# Substitutions in a minibinder against a mycobacterial enoyl-CoA hydratase-related protein

The surface that the binder covered was a largely hydrophobic stretch of β-strands, bordered by charged side chains and a glycine-rich loop. It belonged to an enoyl-CoA hydratase-related protein from Mycobacteriaceae, and its partner was a minibinder of 69 residues. All structures and binding effects here were computed rather than measured, and may be mistaken.

Target sequence: MTESEFVSVRTAPEHPGIGTIALSRPPTNALTRQMYRELAQAAAEVSERDDIRVVIVYGGHEIFCTGDDLAELAELSADEMARSAGDRQAALTAVAELAKPTIAAITGYALGSGLELALAADWRVAGDNVKVGSPEILAGMIPGGGGTVRC

Starting binder: SPNEKIKVSPVPGSDPDDPRYTLVFYRADENGDLYEVDRKNVSLDDNLSDRQRDIYAGLIRAIDLVTGQ

Structure prediction before any mutation:
Amino acid sequence: MTESEFVSVRTAPEHPGIGTIALSRPPTNALTRQMYRELAQAAAEVSERDDIRVVIVYGGHEIFCTGDDLAELAELSADEMARSAGDRQAALTAVAELAKPTIAAITGYALGSGLELALAADWRVAGDNVKVGSPEILAGMIPGGGGTVRC
Amino acid sequence: SPNEKIKVSPVPGSDPDDPRYTLVFYRADENGDLYEVDRKNVSLDDNLSDRQRDIYAGLIRAIDLVTGQ
């Protein structure tokens, strides 16, 4: 398997059957063309692995994903923009079409194409401090009880 | 359902070797306000289908990830 720079598939013996697609491109997990290709590769890997029966998409404890990398987009020619849109569509489709149950575990921010990625999952679980591009996702995230809420 | 939102909470006093969880399923109305549509008390040791067990395990793991546990 080719190593990925920003998107990896993680498993642990403590959580059998769970495969996690982890985004790690500090500070905001902003999505470049490279990250879209790596995301599609991760989706293919979790689909093929028999030890993975449920998939979590996760950006780390601080943030999920703020959307497309605007610095990269600002530098694209028209042709490069079309190819970037294709890479984005392929990656989001690959996640949306996973046959295995897929859960977005959302911290911090889920904006733009980051929100589209969260919506590609079957289920969304959000932490207390999540900011999203849609109020509906914010509304779904608060756990009960005062002791576990960070405010 | 792809549009459902879930809150997962441990049941107080549950056995650490057989923990129980309350899953509360919400949907957003037109204004973005959540309303509860279902509620389940589950353990992974319950008589679950394989698919239900996988989903609940994933949801429980996801809540641990987003709460820092």

In the starting model, the binder's helix supplied most of the interface. Its D54 formed a salt bridge with target R53, and its I55 and L59 shared target W123 while also reaching P101 and I103, respectively. Further along, binder R61 lay against target H15, I18 and I56, binder A62 and I63 covered target V125, and binder L65 met target I56 and Y58. Binder V66 sat against the target segments A105 to T107 and A126 to G127.

Outside the helix, binder P2 made a backbone hydrogen bond to target R124, binder I6 rested on target W123, binder K7 ran along target I142 and P143, and binder L34 met target A139. Each round began from the incumbent, the best design up to that point, and was judged against it.

1. P2K left predicted binding unchanged. The proline, in the binder's N-terminal loop, had hydrogen-bonded through its backbone to target R124. With lysine, the binder settled differently and position 2 had no consistent partner. Neither that bond nor the rigidity of proline seemed essential at this stage, and the starting design remained the incumbent.

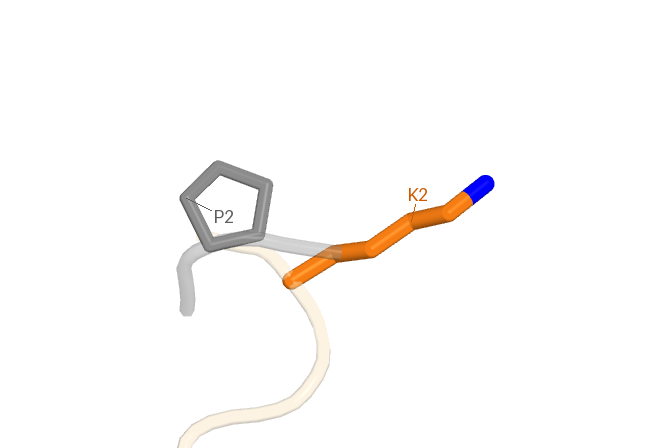
P2K, with the old binder laid onto the new pose and no target residue near enough to draw; close-ups show the old side chain in gray, the new one in orange and target residues in blue. Dashes in these pictures mark polar contacts in a single prediction; the text goes by what most predictions agree on, which may be fewer bonds.

2. P2N+K7E ranked level with the incumbent and was not kept. Asparagine at position 2 also gave up the bond to target R124. In the binder's first strand, K7 had lain along target I142 and P143, whereas the shorter, oppositely charged glutamate only grazed I142 in a repositioned complex. Those contacts were apparently dispensable, or were offset by the new placement.

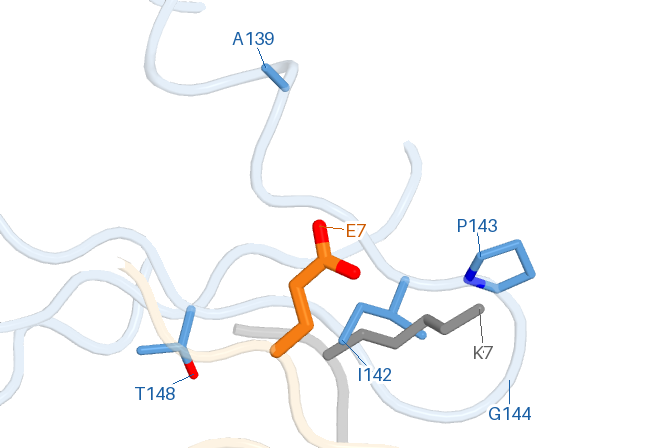
K7E beside target A139, I142, P143, G144 and T148.

3. R61Y was computed to be neutral. Tyrosine at this helix position covered the same target residues as arginine, H15, I18 and I56, which suggested that a ring could stand in for arginine's long stem and flat head. As the binder moved, its I6 gained a main-chain hydrogen bond with target R124, while its K7 left target I142 and its L65 left target I56. The incumbent kept its arginine.

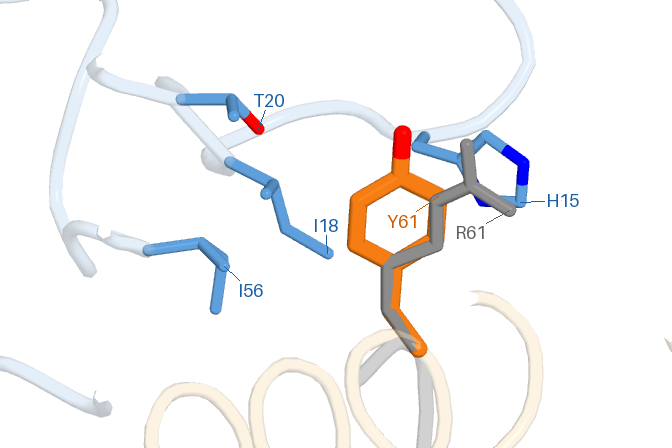
R61Y among target H15, I18, T20 and I56.

4. L59I made the modelled interaction neither stronger nor weaker. From the middle of the helix, leucine had reached both I103 and W123 of the target. Isoleucine, which branches closer to the backbone, retained only I103, and the binder's placement changed. Contact with the tryptophan from this particular position seemed to matter little, and leucine stayed.

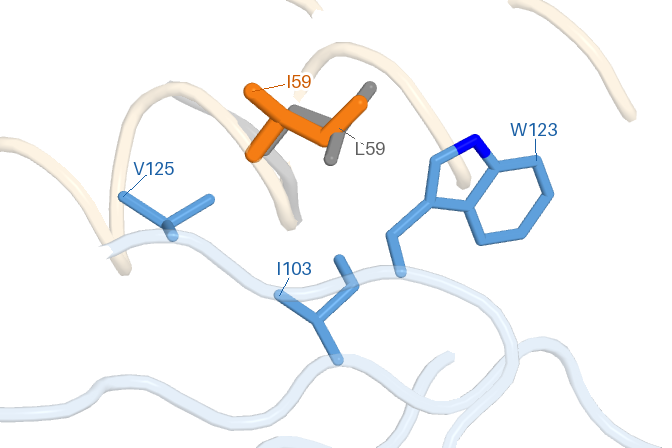
L59I with target I103, W123 and V125.

5. K5L+D54E had no appreciable predicted effect. In the first strand, K5 had merely brushed target G140, whereas leucine lay against target R124 and I142. On the helix, glutamate preserved aspartate's salt bridge to target R53. In the altered arrangement, binder E4 and I6 gained backbone hydrogen bonds to target R124, but binder K7 and L59 lost their hold on target I142 and W123, respectively. Gains and losses may have cancelled, and neither substitution was retained.

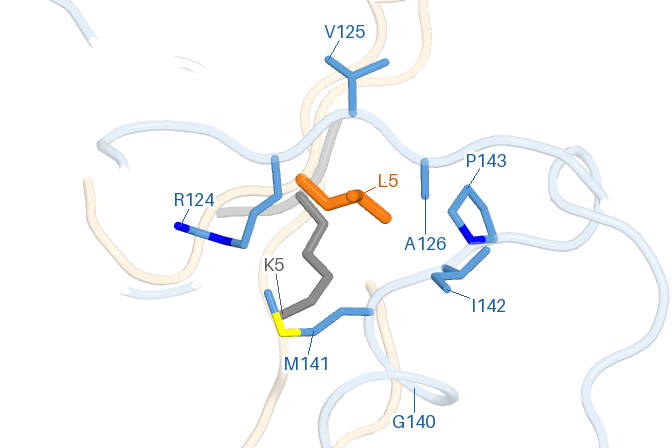
K5L near target R124, V125, A126 and the segment from G140 to P143.

6. N3Q ranked about the same as the incumbent and was set aside. Asparagine in the N-terminal loop had made only glancing contact with target R124, and the longer glutamine found no lasting partner. The binder moved, and its K7 slipped off target I142. Exchanging one amide for another at so loosely engaged a position probably put little at stake.

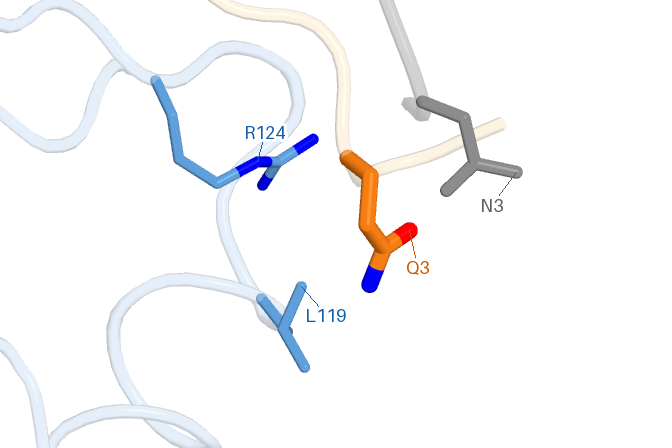
N3Q with target L119 and R124.

7. I55V left predicted binding where it was. Although a carbon smaller, valine still reached target P101 and W123 from the helix, while a change in placement again parted binder K7 from target I142. This hydrophobic patch appeared to accept either β-branched side chain, and the starting design stood.

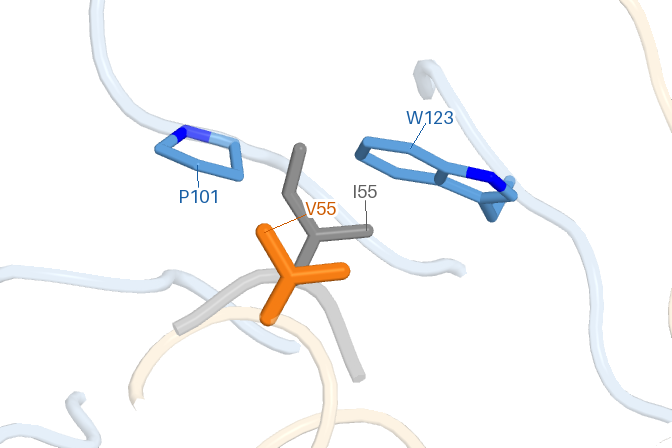
I55V against target P101 and W123.

8. K5D+L65K improved predicted binding, and this design became the incumbent. Where K5 had only skimmed target G140, aspartate formed a salt bridge with target R124. Near the end of the helix, lysine preserved leucine's contacts with target I56 and Y58, presumably through its aliphatic stem, along with the backbone hydrogen bond to Y58. The binder also resettled: its S1 hydrogen-bonded to target D122 and its P2 lay against target D122 and W123, although its K7 lost target I142. Replacing a positive charge with a negative one beside an arginine was a plausible source of the gain, but this round could not separate the substitutions.

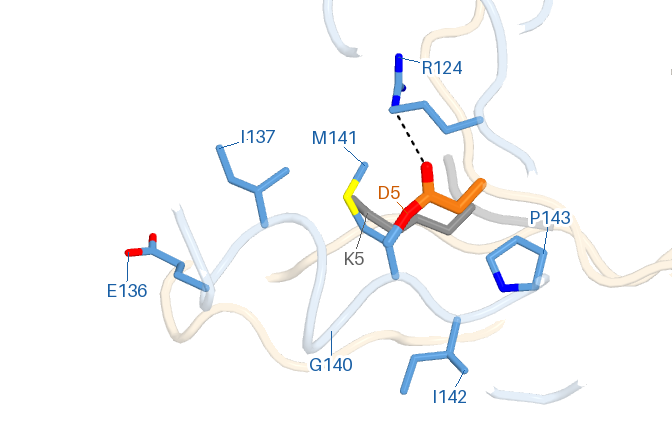
K5D with target R124, E136, I137 and the segment from G140 to P143.

9. E4Q+K65L was computed to make no real difference, so the incumbent stood. In the first strand, E4 had formed main-chain hydrogen bonds with target D122 and R124 and a further hydrogen bond to W123. Glutamine, in a somewhat different binding position, kept only the pairing with R124. Leucine at position 65 made the same contacts with target I56 and Y58 as lysine. That pointed toward D5 as the source of the previous gain, though the accompanying substitution at position 4 left some doubt.

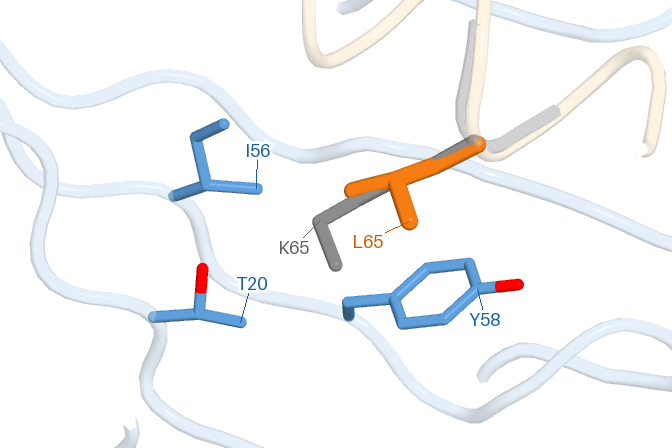
K65L beside target T20, I56 and Y58.

10. F25K weakened the modelled interaction and was dropped. Phenylalanine, in the binder's second strand, had been only in light contact with target W123, and lysine made no persistent contact with the target. The losses extended to the binder's N-terminus, where S1 gave up its hydrogen bond to target D122 and P2 came away from target D122 and W123. The ring may have supported the part of the binder facing the tryptophan, a role poorly suited to a flexible, charged side chain.

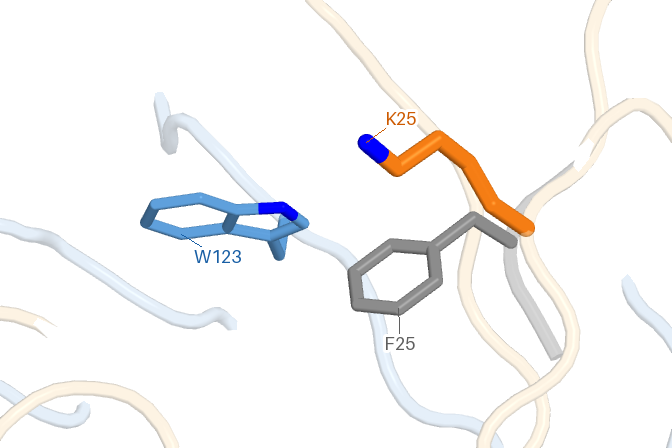
F25K near target W123.

11. D64E had a neutral predicted effect and was not carried forward. Aspartate at this helix position had no regular partner on the target, and the longer glutamate just reached target H15. With the binder repositioned, its P2 left target D122, and its N3 and E4 lost main-chain hydrogen bonds with target D122 and R124, respectively. The contacts did not explain why those losses carried no evident cost.

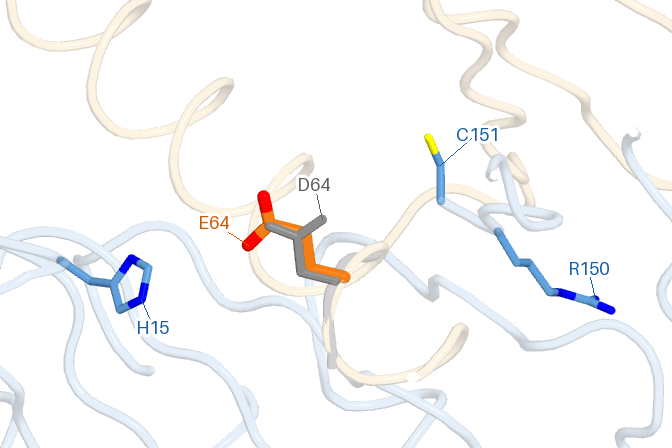
D64E with target H15, R150 and C151.

12. I63Y was computed to be strongly favorable and gave the new incumbent. Isoleucine had rested against target V125 from the helix, whereas tyrosine made only light contact with V125 and with G144 in the target's glycine-rich loop. Such sparse contacts did not account for so large a gain. The binder did change position, so one possibility was that removing the β-branched isoleucine allowed the helix to seat more comfortably.

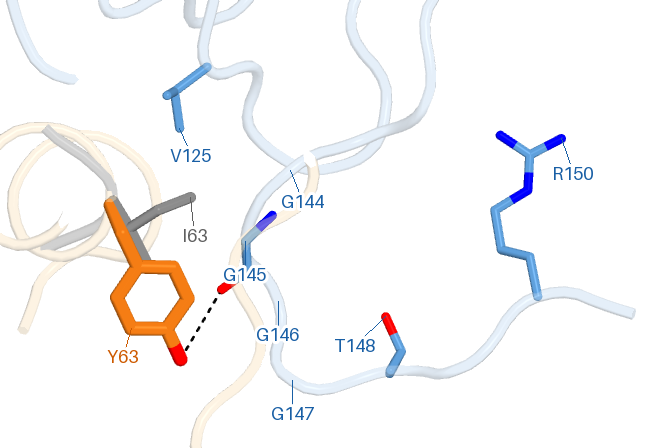
I63Y near target V125, the segment from G144 to T148, and R150.

13. E4Q, this time alone, left predicted binding unchanged. Glutamine retained the main-chain hydrogen bonds with target D122 and R124 as well as the hydrogen bond to target W123. The negative charge at this strand position therefore seemed unnecessary, since a neutral side chain of the same length served about equally. The incumbent kept glutamate.

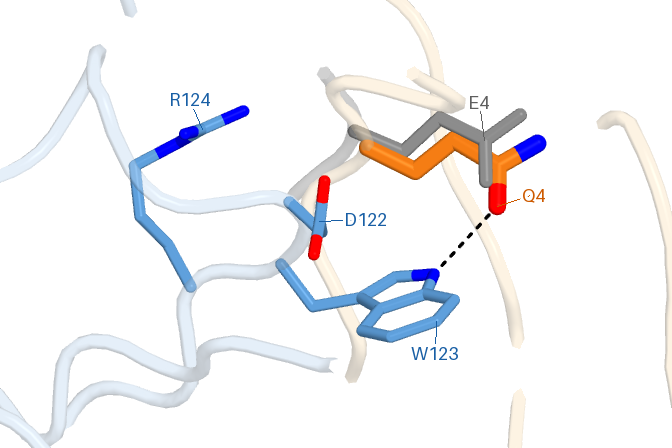
E4Q alongside target D122, W123 and R124.

14. Y63N+T67Q ranked on a par with the incumbent and was not adopted. Asparagine at position 63 stayed faintly in touch with target V125 but no longer reached G144. At the end of the helix, glutamine grazed target G127, where threonine had lacked a partner. Unless Q67 compensated for a loss, the aromatic ring was not required, which fitted the idea that round 12 owed much to the removal of isoleucine.

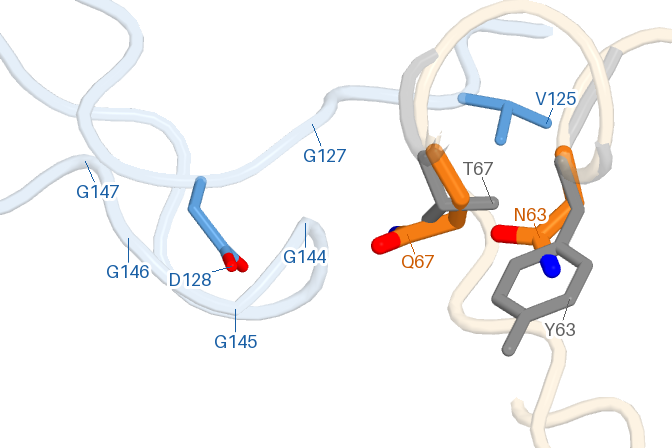
Y63N+T67Q with target V125, G127, D128 and the glycines from G144 to G147.

15. D54M neither strengthened nor weakened the modelled interaction. The helix lost its salt bridge to target R53, but methionine still lay against that arginine and extended to target G17 and V54. Broader nonpolar contact may have made up for the missing charge pair, which often contributes only modestly when exposed to water. Aspartate was retained.

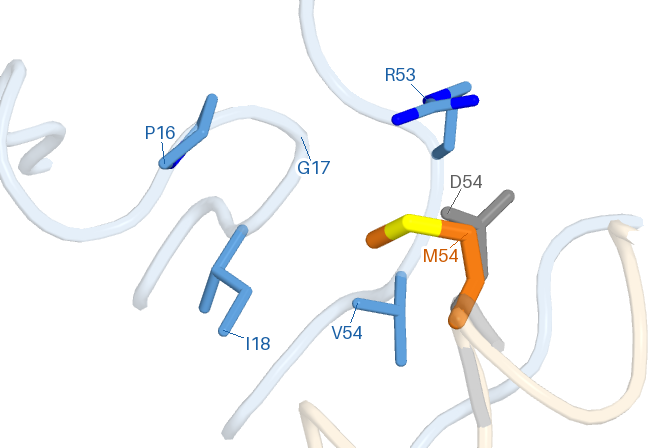
D54M among target P16, G17, I18, R53 and V54.

16. V8I brought no change in predicted binding. Both side chains rested on target V125 from the binder's first strand, and isoleucine's extra carbon found no new partner. There seemed to be room for the larger residue but no reward for it, so valine remained.

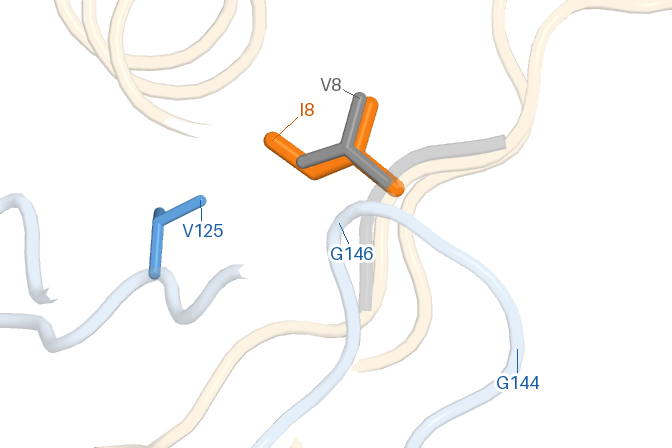
V8I with target V125, G144 and G146.

17. E4D had a negative predicted effect and was discarded. Glutamate had paired its backbone with target D122 and R124 and hydrogen-bonded to W123, whereas aspartate only skimmed those residues. Binder P2 also lost target D122, and binder N3 traded its hydrogen bond to target R124 for one made through its backbone. Since glutamine had been tolerated and aspartate preserved the charge, the likelier causes were aspartate's shorter reach or its low preference for β-strands.

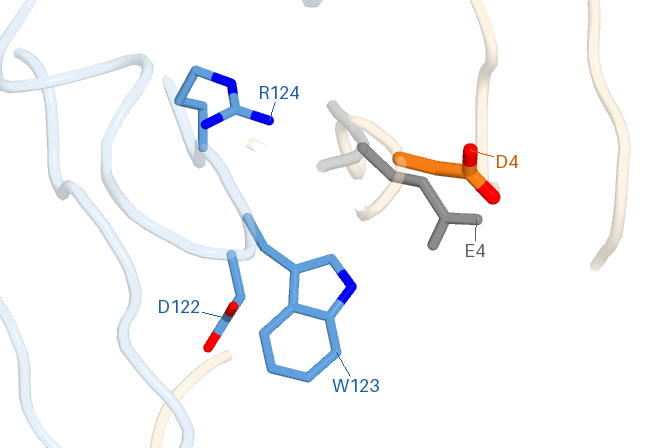
E4D alongside target D122, W123 and R124.

18. I6V ranked better and was carried into the incumbent. Like isoleucine, valine lay against target W123 and made a main-chain hydrogen bond with target R124, so the contacts offered no explanation. Valine suits a β-strand well, and its smaller size may have let the binder's first strand fit more easily beside the tryptophan.

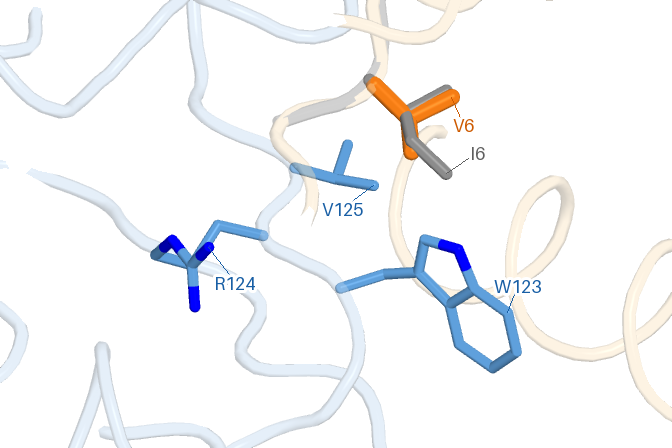
I6V against target W123, R124 and V125.

19. L34Q+R61Q was computed to be neutral, and the incumbent was unchanged. In the binder's third strand, leucine had rested on target I142, whereas glutamine lay against target T148 and hydrogen-bonded to the backbone of target V149. On the helix, Q61 kept arginine's contacts with target H15, I18 and I56 and added a hydrogen bond to H15. The new bonds may have done little more than repay the cost of taking polar groups out of water.

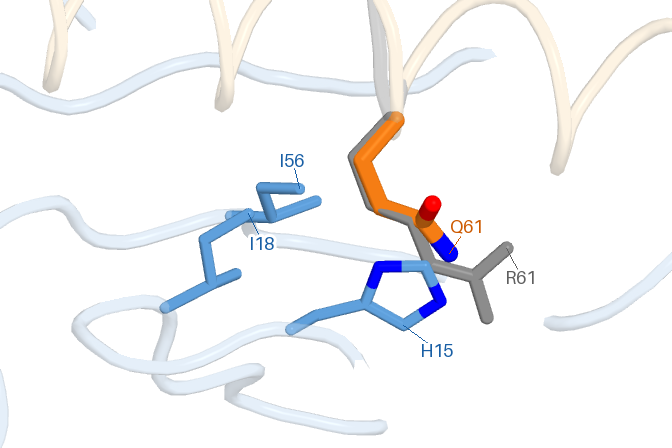
R61Q with target H15, I18 and I56.

The best design overall was the incumbent from round 18, carrying K5D+I6V+I63Y+L65K. It ranked far better than the starting design, and its interface was predicted with confidence.

Final binder: SPNEDVKVSPVPGSDPDDPRYTLVFYRADENGDLYEVDRKNVSLDDNLSDRQRDIYAGLIRAYDKVTGQ

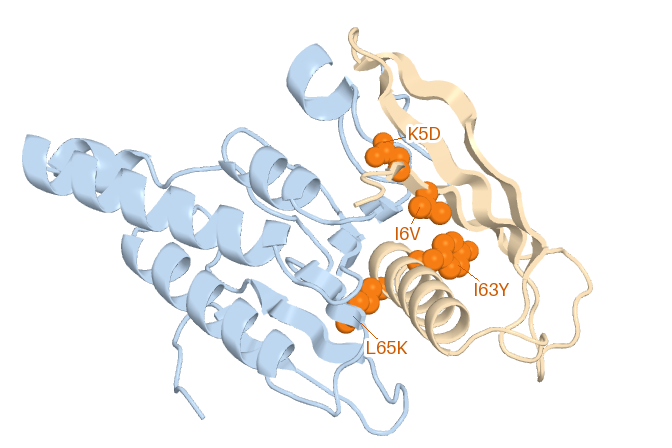
The whole final complex, with the target in pale blue, the binder in pale orange and the side chains that differ from the start as orange spheres.

The predictions favored a binder that laid its N-terminus and first strand along target D122, W123 and R124. Binder N3, E4 and V6 provided the main-chain pairing, with S1 and P2 alongside. Position 4 accepted glutamate or glutamine, suggesting that length or strand preference mattered more than charge. The favored design had aspartate at position 5, although that substitution was never tested alone; in the final model it bridged to target R124, lay against M141 and hydrogen-bonded to the backbone of I142. Valine was preferred to isoleucine at position 6, while either served at position 8. From the other strands, binder F25 met target W123, and binder Y26 and L34 met target I142.

Along the helix, the favored design covered the target's hydrophobic surface with I55, L59, A62 and V66. Similar aliphatic residues were tolerated at positions 55 and 59, while 62 and 66 were never varied. Positions 54, 61 and 65 accepted quite different chemistries, all of which preserved contact with target R53, the H15 and I18 patch, and Y58, respectively. At position 63, tyrosine was strongly favored over isoleucine, and asparagine did about as well as tyrosine when accompanied by Q67.

The predictions thus argued against isoleucine at binder positions 6 and 63, aspartate at position 4, and lysine in place of the aromatic ring at position 25. They favored keeping the strand paired with the target, an acidic side chain beside target R124, and nonpolar side chains around target W123 and V125.